Side-Chain Changes in a Minibinder Against a PsbP Domain

The target was a PsbP C-terminal domain-containing protein from Pentapetalae. The site lay along a strand near its N-terminus and took in the preceding loop and neighboring hydrophobic residues.

Target sequence: MKKQGKVQVVASPLIRLTNKPNTTIEDIGTPEKVVASLGPFVTGNTLDPDELLETSIEKRSDLTYYKYVLETPYALTGSHNLAKATAKGNTVVLCVVSASDKQWASSKKTLEAILDSFEV

Starting 65-residue binder: SRIFRRFARRFERGFIILTIDLDDDRVVLELVDERGRYVVDEDIEFSDLPEFLRRFVRELLRRFQ

The predicted pose of the binder on its target:
């Protein structure tokens, strides 16, 4: 029985998302655009705007990270997904930590710590 | 990154998904392109991944086992 959840990292060539020759995530677009473009490959479904509960921006080590709280009742990964995205070089990355309702109560703190530790 | 270039030549606008199941520490690498989604098997060495991703996976396996 799976009790903890999963971690996924999506890494996409920058050229797939933009023609701009730049390494910052701001040049790709807004937090909403980025997660809409990459998130479905993790959750299995197009993201409904109501499923995106929070966005925030964190600057760390000369990179900008977009952070997300997703509540996705029908996602293949489970209802609870936290995500963090950035761009460096020619690559855009999205890290997602995920849990079902049954996993979330015991795994939330661990998943948050994993996501917080993600850096490019 | 070298790994993106290796796979991008085959799948011009493809991308990579790395999945770690925390219950059994199973690591799966997949390629996604317009033709489908494929598990990358034994022909891809972990050393071919970008350094940040190798570092992240090592830290995960060390810290959360």
């Amino acid at each position: 029985m799976k009790k903890q959840g999963k971690v996924q990292v999506v890494a996409s060539p920058l050229i797939r998302l933009t023609n701009k020759p730049n390494t910052t995530i701001e040049d790709i677009g807004t937090p909403e655009k980025v997660v809409a473009s990459l998130g479905p490959f993790v959750t299995g479904n197009t993201l409904d705007p109501d499923e995106l509960l929070e966005t925030s921006i964190e600057k760390r080590s000369d990179l900008t990270y977009y952070k997300y709280v997703l509540e996705t009742p029908y996602a293949l990964t489970g209802s609870h997904n936290l995500a963090k995205a950035t761009a460096k070089g020619n690559t855009v990355v999205l890290c997602v930590v995920s849990a079902s309702d049954k996993q979330w109560a015991s795994s939330k703190k661990t998943l948050e710590a994993i996501l917080d530790s993600f850096e490019v | 990154s070298r790994i993106f270039r290796r796979f991008a030549r085959r799948f011009e606008r493809g991308f990579i998904i790395l999945t770690i199941d925390l219950d059994d520490d199973r690591v799966v690498l997949e390629l996604v392109d317009e033709r489908g989604r494929y598990v990358v098997d034994e022909d891809i060495e972990f050393s071919d991944l970008p350094e940040f991703l190798r570092r992240f996976v090592r830290e995960l396996l060390r810290r959360f086992q």

The binder's first strand paired with target V7, V9 and A11, the following loop met target K2 through G5, and its second helix lay against target V93, I114 and F118. All structures and binding effects described here were computed, not measured. Each mutant was built on and compared with the reference, the best design up to that point.

1. L22->V on the binder lowered predicted binding relative to the reference. The loop leucine had packed against target Q4 through V7 and I114, with backbone hydrogen bonds to Q4 and G5. Valine only grazed the target, and binder D21 lost its salt bridge to target K2. The shorter, β-branched side chain probably anchored the loop poorly.

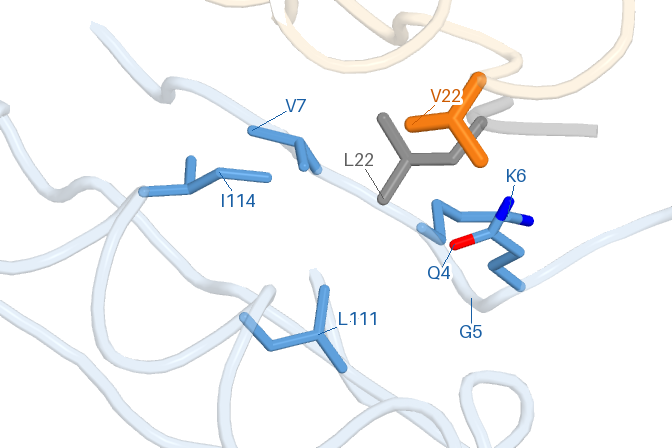
L22->V near target Q4, G5, V7 and I114, with the old side chain gray, the new one orange and target residues blue. The close-ups each come from a single predicted structure, whose polar contacts are dashed; the discussion ignores those that don't recur across predictions.

2. Following I17->T, D21->G and L60->F, the binder was expected to bind less tightly. T17 still met target V10 and added Q8, while helical F60 kept target I114 and reached V7. Glycine, however, could not pair with target K2, and binder L22 lost its backbone hydrogen bonds. A loosened loop may have outweighed the new packing, though no change was isolated.

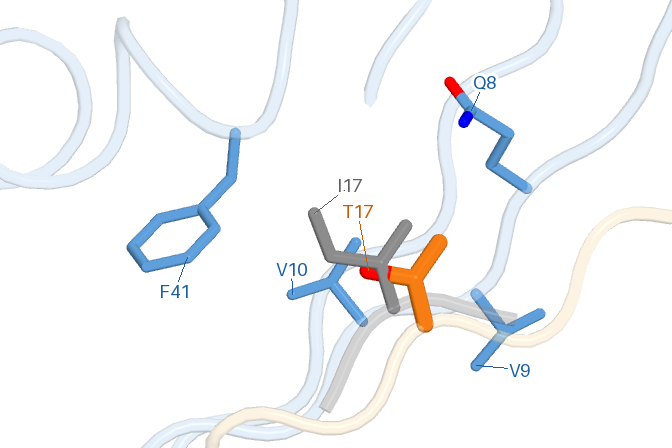
I17->T beside target Q8, V9, V10 and F41.

3. Once E34->D, V40->L and D41->Y were introduced, the design became a weaker binder in prediction. None of these loop positions held steady contact with the target before or after. Binder D21 nevertheless lost target K2, and binder L22 its hydrogen bond to target Q4, suggesting an indirect effect.

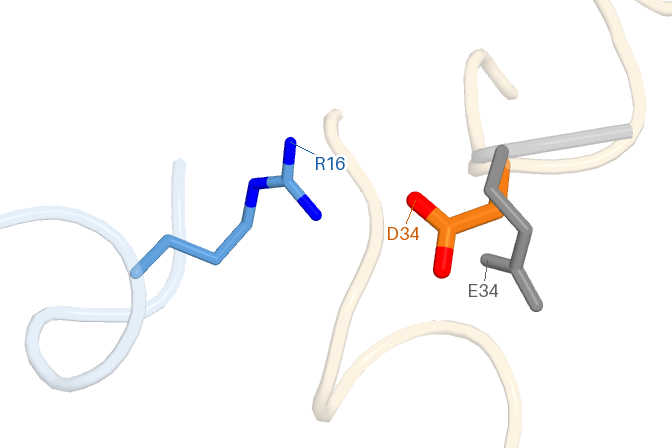
E34->D with target R16.

4. The I16->L mutant was predicted to bind about as strongly as the reference. Both residues hydrogen-bonded to target A11 through the backbone, which presumably made the two isomers interchangeable in this strand. The change was not kept.

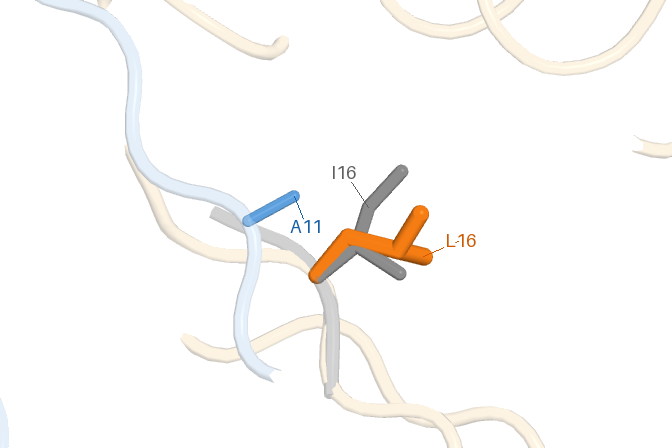
I16->L beside target A11.

5. I17->D, L18->G and R37->Y sent computed binding sharply down. Binder I17 had packed on target V10, L18 had paired with target V9, and R37, in the third strand, had hydrogen-bonded to the backbone of target F41. The mutant could not be placed reliably on the target. Aspartate and glycine are poor strand formers and may have undermined the pairing.

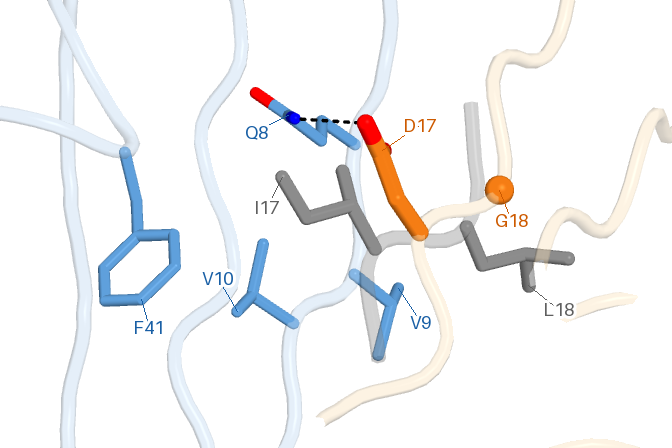
I17->D and L18->G opposite target Q8, V9, V10 and F41.

6. Following F15->V, the binder was expected to bind more tightly. At this first-strand position, valine gave up target V10 but kept S12, R16 and F41, while binder F64 gained target A113. A compact, strand-favoring side chain may have seated better than the ring. This mutant became the reference.

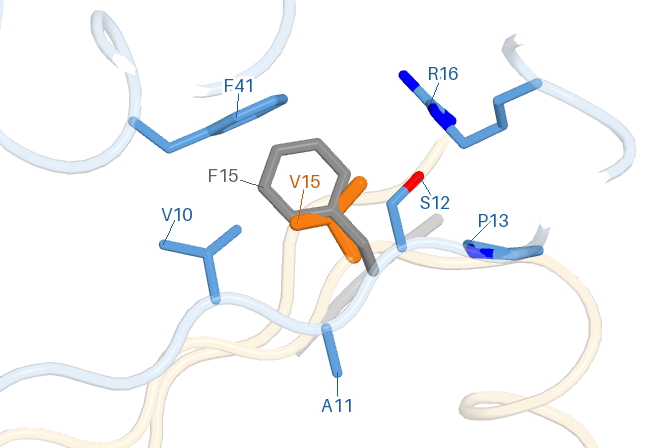
F15->V among target V10, S12, R16 and F41.

7. With V15->D, L22->H and R55->D, the design became a much weaker binder in prediction. V15 had packed on target S12, R16 and F41, and L22 had reached target V7 and I114, whereas helical R55 had only brushed target E119 and V120. No dependable complex emerged. Polar groups at two nonpolar packing positions were a plausible cause.

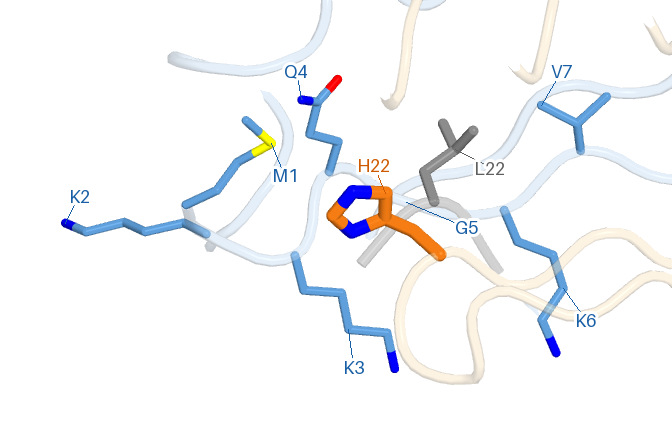
L22->H beside target M1 through V7.

8. The mutant carrying E12->F, D23->L and V32->L was predicted to bind less strongly than the reference. Position 12, in the first helix, stayed marginal, and second-strand L32 lost valine's contact with target F41. L23 packed on target M1 and K3 but lacked aspartate's hydrogen bonds to the K3 and Q4 backbone. Binder D21 also lost target K2. New packing by binder F11, T19 and I20 apparently did not compensate.

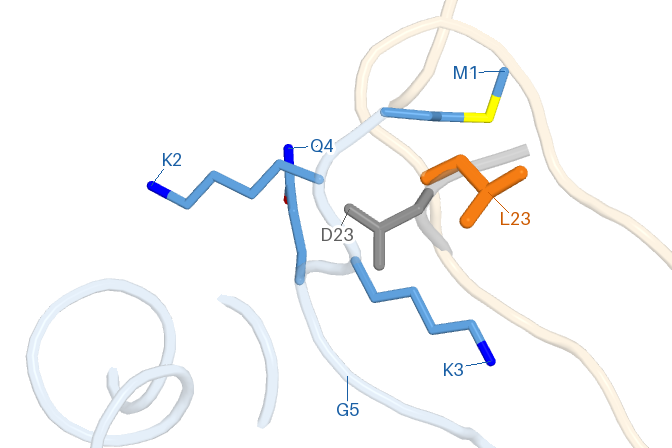
D23->L beside target M1 through G5.

9. I17->D, L18->I and D21->V brought predicted binding far below the reference. I18 preserved the pairing with target V9 and added packing there. D17, however, scarcely met the target where isoleucine had covered V10 and F41, and V21 could not bridge to target K2. Binder T19 lost its hydrogen bond to target Q8. Charge was probably misplaced on a nonpolar patch and missed beside the lysine.

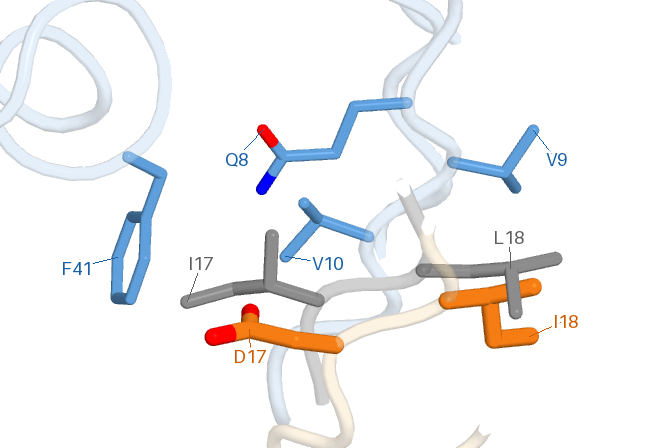
I17->D and L18->I opposite target Q8, V9, V10 and F41.

10. Following R13->Q, D23->M and F52->Y, the binder was expected to bind far less tightly. Q13 lost arginine's light contact around target R16, while helical Y52 retained target V93, F118 and V120. M23 packed only on target K2, forfeiting aspartate's hydrogen bonds, and the salt bridge from binder D21 disappeared. The loop was again a suspect, though a poorly accommodated tyrosine hydroxyl could not be excluded.

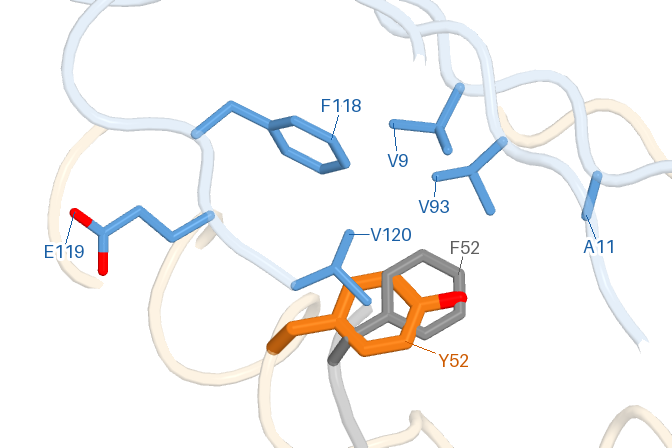
F52->Y among target V9, V93, F118 and V120.

11. Once F52->W was introduced, the design became neither a tighter nor a weaker binder in prediction. Tryptophan kept target V93, F118 and V120 and extended to V9. The patch seemed to accept a larger ring without clearly rewarding it, and the reference stood.

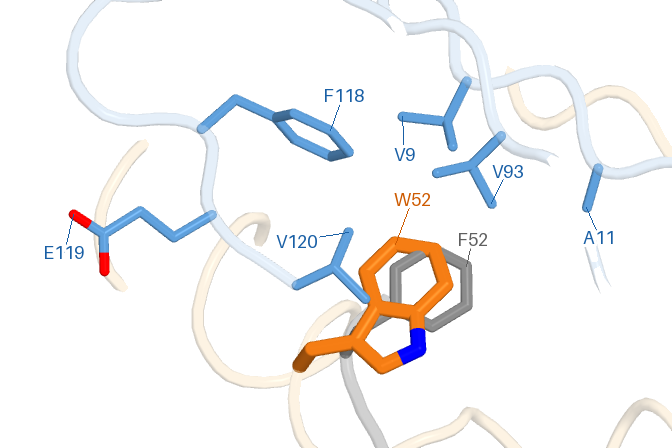
F52->W among target V9, V93, F118 and V120.

12. The mutant combining I16->L, D41->S and F52->W was predicted to bind more strongly than the reference. L16 kept its backbone bond to target A11, W52 again added target V9, and loop position 41 remained off the interface. Since I16->L and F52->W had each been neutral alone, the gain may have come from D41->S or from the combination; the contacts did not settle this. All three changes were carried forward.

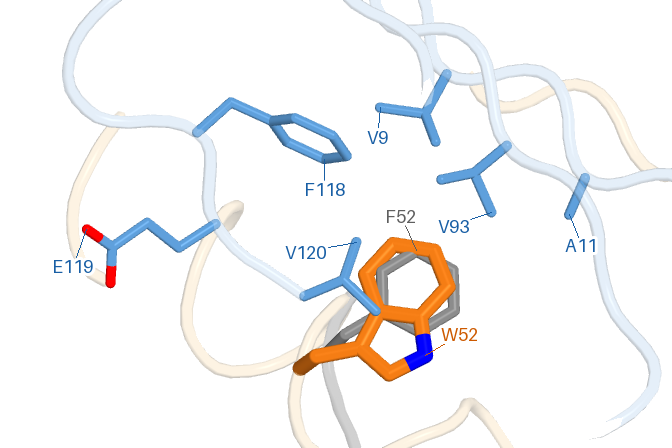
F52->W with target V9, A11, V93, F118 and V120.

13. I44->V on the binder reduced computed binding. Neither loop residue steadily touched the target, so the contacts offered no explanation. Removing a methyl group may have loosened the binder's own packing.

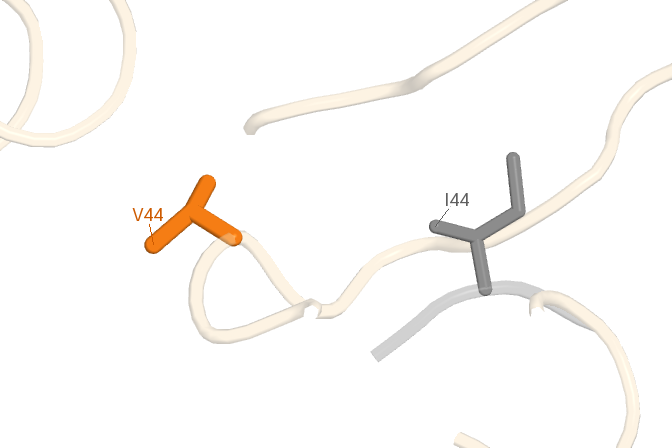
I44->V, with the old binder laid onto the new pose and no target residue close enough to draw.

14. Following D23->L, the binder was expected to bind far less tightly. Aspartate had packed along target K2 through Q4 and hydrogen-bonded to the K3 and Q4 backbone; leucine merely skimmed K2. Binder D21 lost its salt bridge, and binder L22 its hydrogen bond to target Q4. This single change suggested that the carboxylate organized the loop, consistent with mutants 8 and 10.

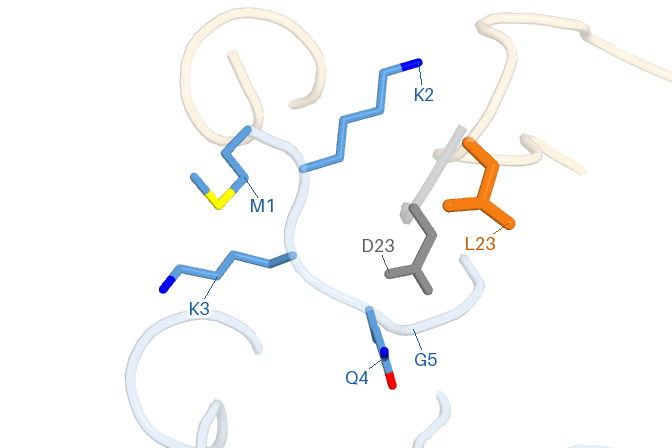
D23->L alongside target K2, K3 and Q4.

15. With E12->F, the design's predicted affinity was essentially unchanged. Glutamate had grazed target P13 and I15, and phenylalanine grazed only P13. Binder D24 lost its salt bridge to target K2, which suggested that this pairing was dispensable. The change was not kept.

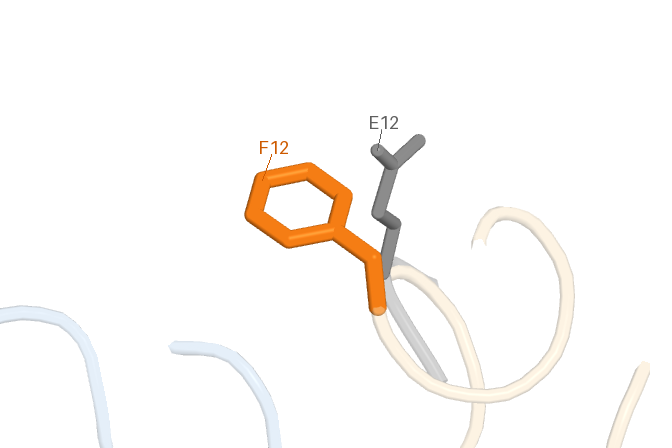
E12->F, with no target residue close enough to draw.

16. The mutant bearing E12->F, E34->D and L60->V was predicted to bind less strongly than the reference. F12 now packed on target I15, D34 stayed clear of the target, and V60 kept leucine's partners, target V7 and I114. Binder R63 and F64 gained contacts, but L22 lost target I114. Valine may have suited the helix poorly, although E34->D, also present in mutant 3, could have contributed.

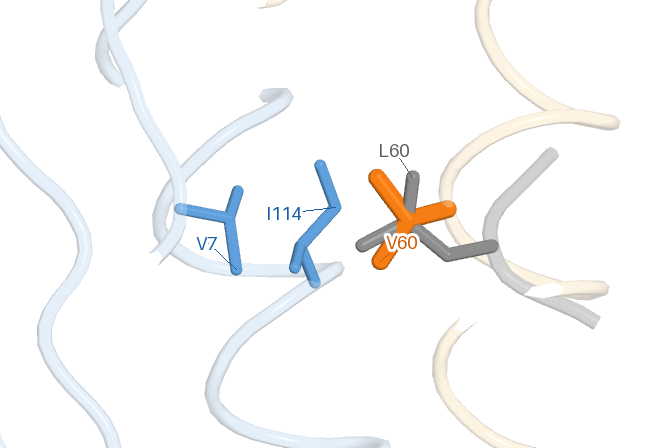
L60->V beside target V7 and I114.

The best design overall was mutant 12, which carried F15->V, I16->L, D41->S and F52->W. Its interface was modelled with confidence, and its predicted binding was far better than that of the starting binder.

Final binder: SRIFRRFARRFERGVLILTIDLDDDRVVLELVDERGRYVVSEDIEFSDLPEWLRRFVRELLRRFQ

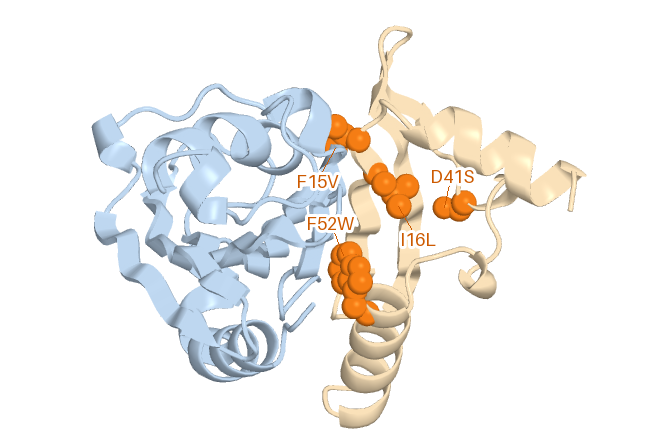
The final complex, with the target pale blue, the binder pale orange and side chains that differ from the start as orange spheres.

For this target, the predictions favored a binder strand paired through positions 16, 18 and 20 with target A11, V9 and V7. Valine was preferred to phenylalanine at binder position 15, and isoleucine at 17 covered target V10 and F41. In the following loop, they favored D21 for target K2, leucine at 22 to reach target V7 and I114, and D23 to hold the target's K3 and Q4 backbone. On the binder's helix, they favored phenylalanine or tryptophan at 52 against target V93, F118 and V120, with F56 and L60 over target V7 and I114.

The clearest things to avoid were a hydrophobic residue at binder position 23, valine at 22, and shortening I44, even though it lay outside the interface. Aspartate at 15 or 17, glycine at 18 and loss of D21 also accompanied weaker predicted binding, but only alongside other changes.